Researcher: The target is UPF0235 protein MICA_1917 from Micavibrio aeruginosavorus.

Target sequence: MARNNDLNGAVLHIRLSPGASSDGFRGWMTDEQGRDVLKISVTAIAENGKANEALIKLLSKTLKHPKTAIEIRSGHTDRNKVLYFDGLAADTLASRLPR

Starting binder: SPSIKDLISIVKRMISVVKALINGDPKALEELKKLIEILKSIAGKKREHQIKYLIEYVKKLEKISPNDKEYQEILNNVEDILESMLEELEEAEQ

Modeller: The structures and binding effects, however plausible, are computed and not measured.

Researcher: What do the binder replacements L35Q, N77V, E83D and S84A do in the first round?

Modeller: The modelled interaction gets stronger, making this the running best. On helix 4, V77 rests against target I45, a hydrophobic match, where asparagine only grazed target A46 and E47. The shorter D83 forms a salt bridge with target R79, which glutamate hardly touched. A84 trades serine's hydrogen bonds to target P18 and R79 for contact with target A20. Binder E87 also gains a salt bridge to target K39, while position 35 stays outside the interface. No single replacement can take the credit.

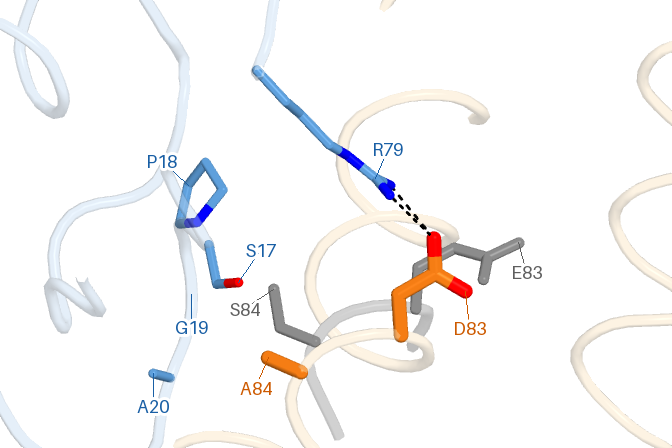
S84A and E83D near target P18, A20 and R79, with old side chains gray, new ones orange and target residues blue. Each close-up shows one of several predicted models, with close polar atoms joined by dashes; the discussion ignores those that don't recur across predictions.

Researcher: Building on that, what about D83Y, A84T, E88A and E91G, all in helix 4?

Modeller: This variant is predicted to bind far more weakly, and it has no reliable placement on the target. It removes the acid that paired with target R79, along with binder E88's hydrogen bonds to target S21. Losing those polar links is a likely cause.

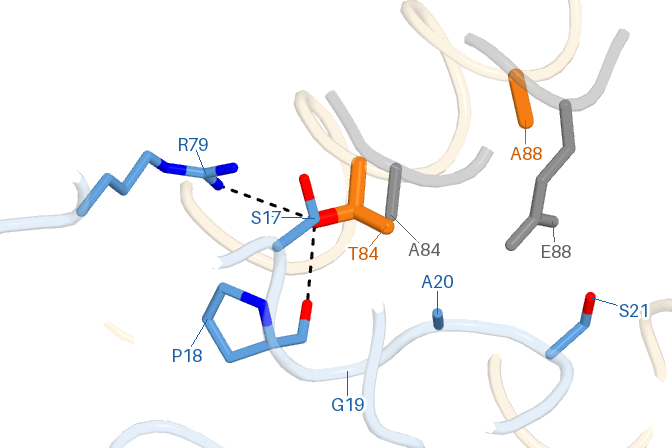
A84T and E88A beside target A20 and S21.

Researcher: How do Q50Y, V77I, D80I and E87L fare?

Modeller: The modelled interaction gets much weaker. The bound arrangement is uncertain, so only the old contacts offer clues. Binder Q50 hydrogen-bonded to the backbone of target G19, D80 paired with target R79, and E87 with target R15 and K39. Isoleucine and leucine cannot supply those charge pairs.

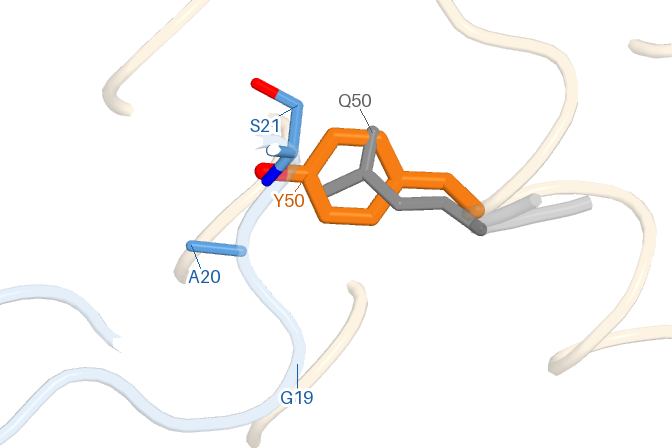
Q50Y laid onto the earlier design's pose, by target G19, A20 and S21.

Researcher: And a round with Q50W, Y53E, E79W and E91T?

Modeller: Predicted binding is far weaker, with no dependable complex. A bulky tryptophan may fit poorly where glutamine lay along target G19 to S21, and Y53E puts a charge where a ring met the target's hydrophobic I45. Binder E79 and E91 made only glancing contacts.

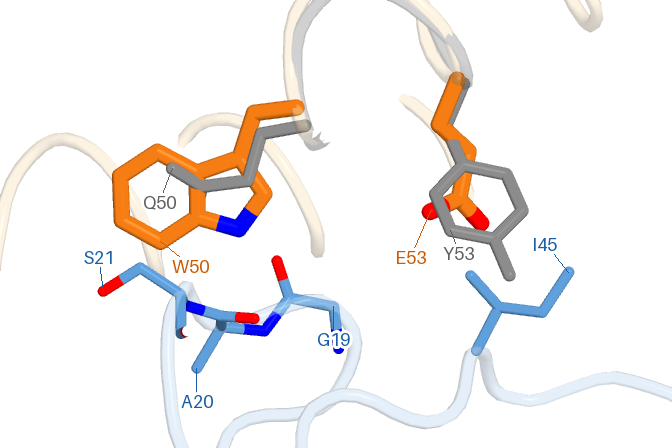
Y53E and Q50W overlaid on the earlier pose, with target G19 to S21 and I45.

Researcher: What happens with Q50R, Y53F, E79K and I81F?

Modeller: The design is expected to bind much more weakly, and its position is unresolved. The glutamine that bonded to target G19 is gone again. Phenylalanine at binder position 81 might also crowd target P18, G19 and I45, which isoleucine just brushed.

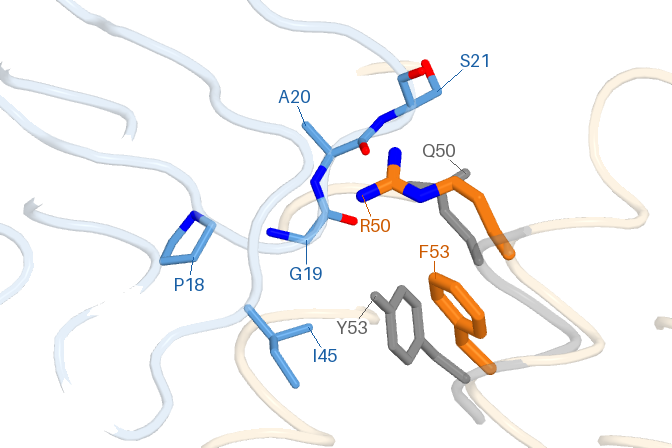
Q50R and Y53F superimposed on the earlier pose, near target G19, S21 and I45.

Researcher: What comes of K46R, Q50I, D83N and E91A?

Modeller: A much weaker modelled interaction, without a trustworthy bound structure. Isoleucine's side chain cannot hydrogen-bond to target G19, and asparagine keeps aspartate's size but lacks the charge that attracted target R79. Either could matter. Binder K46 and E91 were only marginally engaged.

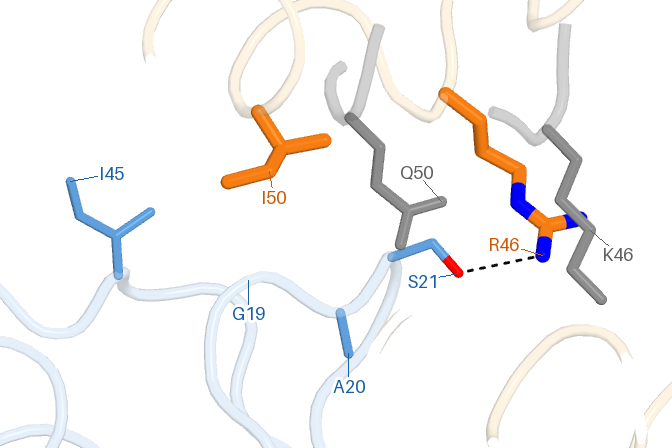
Q50I and K46R alongside target G19, A20 and S21.

Researcher: How about S3M, Y53N, K60R and I74T?

Modeller: This design is predicted to bind more tightly and becomes the running best. On helix 3, R60 makes a salt bridge with target E47, where lysine had no lasting contact, and binder Y57 now leans on that glutamate too. N53 touches target I45 as tyrosine did, and binder positions 3 and 74 remain off the interface. Arginine's long reach and broad charged tip plausibly help, though that replacement is never made alone.

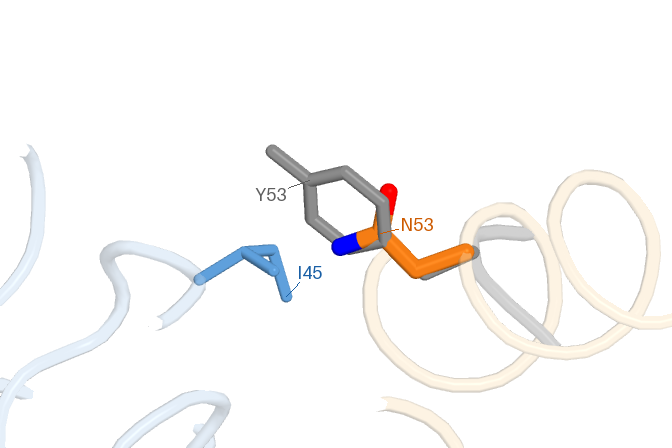
Y53N next to target I45.

Researcher: From that design, what do R47T, D80E, D83Q and E88S give?

Modeller: The modelled interaction becomes far weaker, and no clear docking emerges. Binder D80 and D83 both paired with target R79; one is now longer and the other neutral. Serine at 88 may also be too short to keep glutamate's hydrogen bonds to target S21.

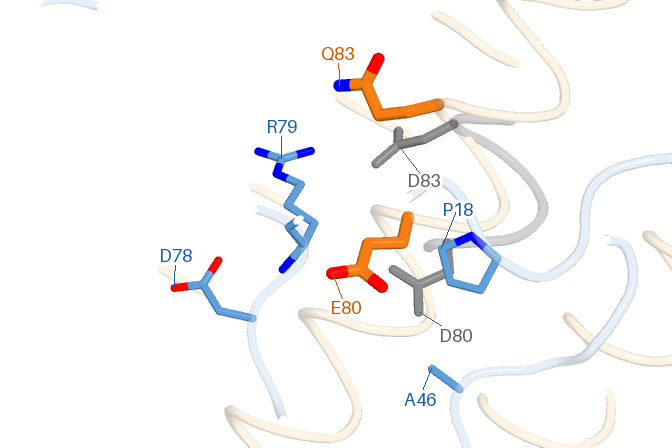
D80E and D83Q near target P18 and R79.

Researcher: What is the effect of P2L, S41A, Y57L and I81V?

Modeller: Predicted binding is about the same, so the running best stays. Binder L57 gives up tyrosine's contact with target I45 and its hydrogen bond to target E47, and the smaller V81 only skims target I45. Binder positions 2 and 41 lie outside the interface. The lost contacts don't explain the level result, which suggests they are dispensable here.

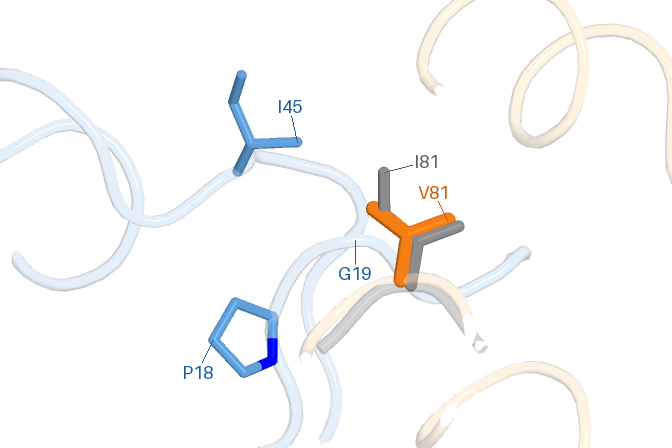
I81V with target P18, G19 and I45.

Researcher: And N53Y, Y57K, E87W and E91M?

Modeller: That combination is predicted to bind far more weakly, with no settled placement. In the running best, E87 pairs with target K39 and E91 with target R26. Hydrophobic side chains cannot balance those positive charges, which seems a likelier cause than restoring the original tyrosine at 53.

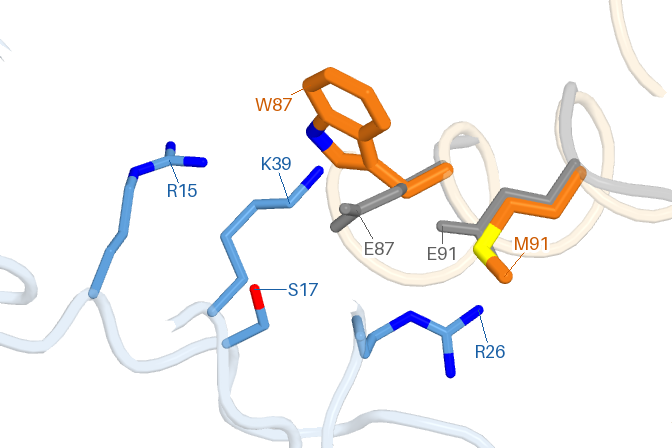
E87W and E91M laid onto the earlier pose, by target R15, R26 and K39.

Researcher: Where do R47Y, D80L, D83W and A84M lead?

Modeller: To a much weaker modelled interaction and an uncertain complex. The binder loses both aspartates facing target R79. Methionine also needs far more room than the alanine nestled against target A20, so crowding may add to the lost charge.

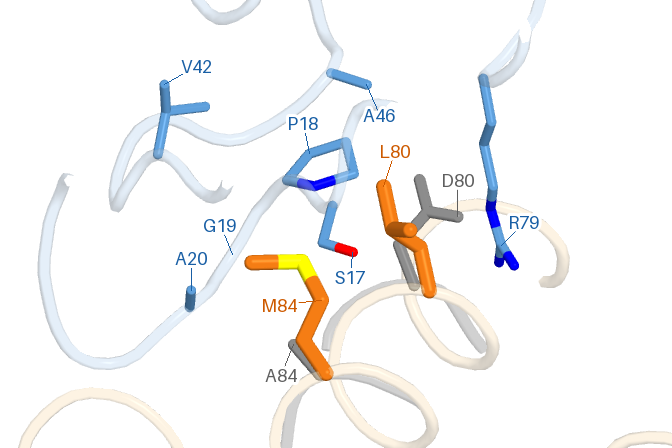
D80L and A84M overlaid on the earlier pose, near target P18, A20 and R79.

Researcher: What about G44S, Y57L, D68S and D80F?

Modeller: The modelled interaction is essentially unchanged, and these replacements are not kept. F80 loses the salt bridge but lies against target P18, A46 and R79, so the ring's broad surface may compensate. L57 again loses tyrosine's contacts, and binder loop positions 44 and 68 have no steady partner before or after.

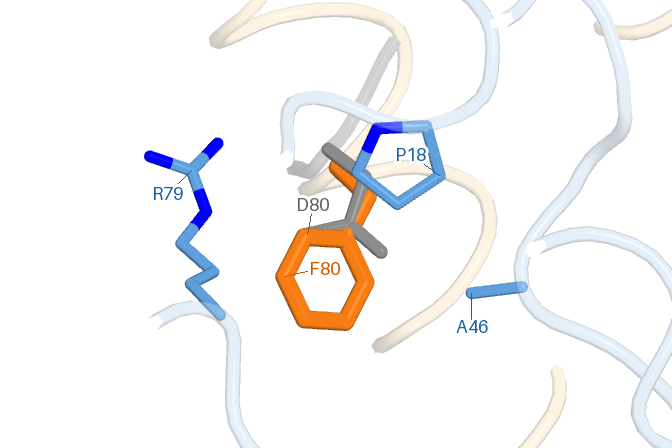
D80F among target P18, A46 and R79.

Researcher: How does the round with K46M, D80E, E88R and E91D turn out?

Modeller: Binding is predicted to be far weaker, and the binder cannot be placed reliably. E88R reverses the charge of the side chain that hydrogen-bonded to target S21. D80E and E91D keep their charge but change their reach, possibly straining the salt bridges to target R79 and R26.

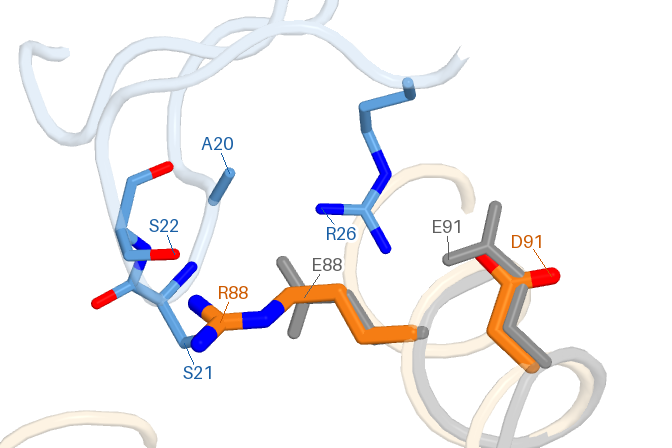
E88R and E91D superimposed on the earlier pose, with target S21 and R26.

Researcher: What follows from N53H, D83Y, E87N and E88L?

Modeller: The modelled interaction weakens sharply, leaving no credible bound arrangement. Helix 4 loses the acids that engaged target R79, K39 and S21. That probably suits this basic, polar surface poorly, though an effect of histidine at 53 cannot be excluded.

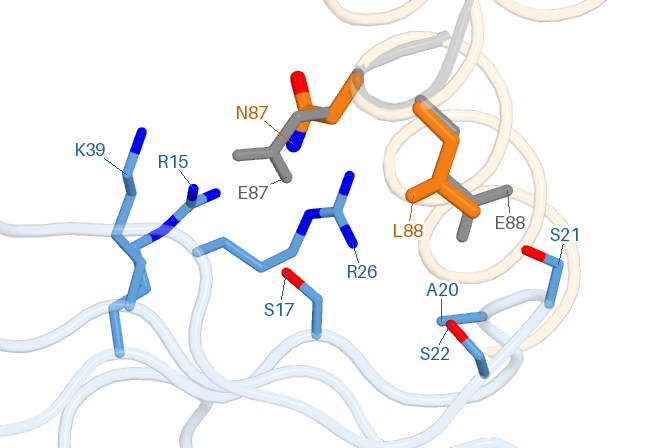
E87N and E88L laid onto the earlier pose, near target S17, S21 and K39.

Researcher: And Q50S, Y57K, E88Y and E91Q?

Modeller: This one is expected to bind much more weakly, with its geometry in doubt. Binder Q50 and E88 held the target's G19 to S21 loop from different helices, and changing both may release it. Glutamine at 91 also lacks the charge to pair with target R26.

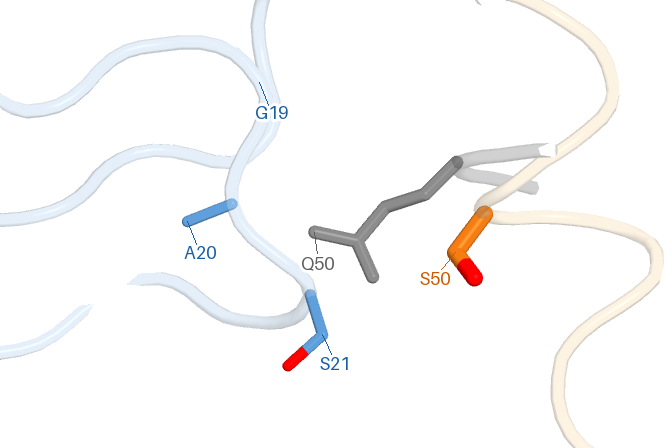
Q50S overlaid on the earlier pose, beside target G19, A20 and S21.

Researcher: What do N53I, V77M, D83E and E91R do?

Modeller: They make the modelled interaction far weaker. I53 loses touch with target I45, and M77 meets target A46 and E47 instead of I45. E83 drops the salt bridge to target R79, echoing its poor contact in the starting design. R91 hydrogen-bonds to the backbone of target R26, but loses that salt bridge and sits near target K39, where repulsion is plausible. Binder Q50 and Y57 also lose their close fit against target A20 and E47, respectively.

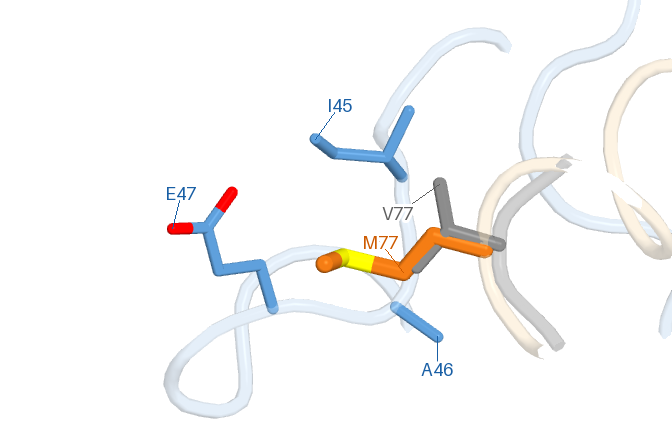
V77M near target I45, A46 and E47.

Researcher: How about K46A, R47F, Q50S and N53L, all in helix 3?

Modeller: The variant is predicted to bind much more weakly. Binder A46 no longer reaches target S21, and F47 grazes it as arginine did. S50 loses the hydrogen bond to target G19 and scarcely meets that loop, while L53 only brushes target I45. Since helix 4 is unchanged, its acids appear unable to make up for a loosened helix 3.

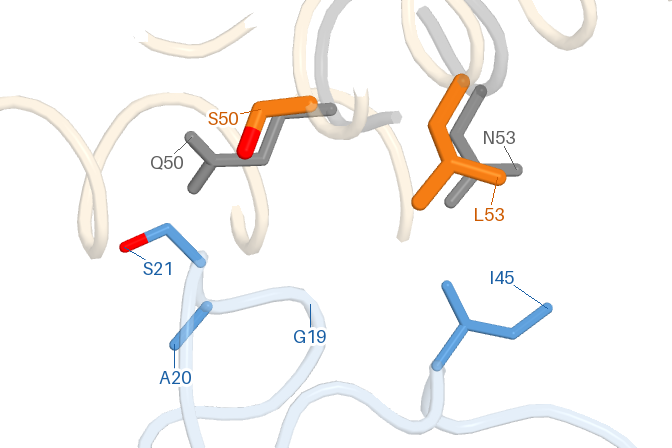
Q50S and N53L with target G19 to S21 and I45.

Researcher: What happens with Y57L, D80R, A84I and E88S?

Modeller: The modelled interaction gets far weaker, with no dependable placement. Arginine puts a positive charge where aspartate paired with target R79, isoleucine may crowd target A20, and serine may fall short of target S21. Y57L was tolerated in earlier rounds, so these others are likelier causes.

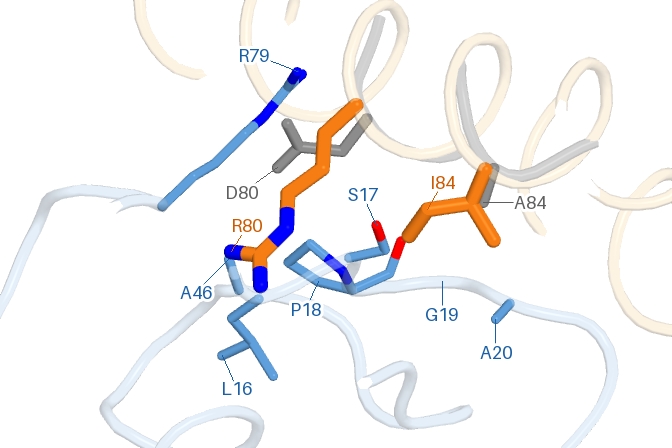
D80R and A84I superimposed on the earlier pose, near target P18, A20 and R79.

Researcher: Which design is best overall?

Modeller: The running best from round seven, which is predicted to bind more tightly than the start and has a confidently modelled interface. It carries L35Q, N77V, E83D and S84A, plus S3M, Y53N, K60R and I74T.

Final binder: SPMIKDLISIVKRMISVVKALINGDPKALEELKKQIEILKSIAGKKREHQIKNLIEYVKRLEKISPNDKEYQETLNVVEDILDAMLEELEEAEQ

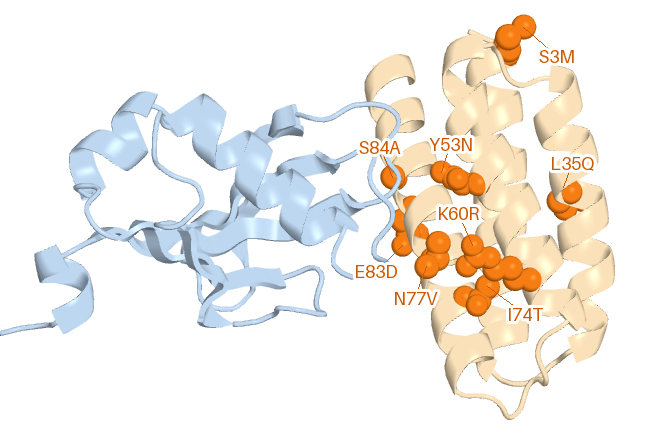
The whole final complex, with the target pale blue, the binder pale orange and side chains that differ from the start as orange spheres.

Researcher: What does this target want from a binder?

Modeller: The predictions favor acids along helix 4 facing the target's basic residues: D80 and D83 for target R79, E87 for target K39 and E91 for target R26. They also favor hydrogen bonds from binder Q50 and E88 to the target's G19 to S21 loop, with a small A84 against target A20. Around target I45 and E47, the preferred binder combination is V77, N53 and R60. Leucine at 57, valine at 81 and phenylalanine at 80 appear tolerable, without predicted gain.

They argue against replacing Q50 or E88, adding bulk at 84, and stripping away or reversing the negative charge along helix 4. Because the replacements always come in groups, each preference for a single position remains an inference.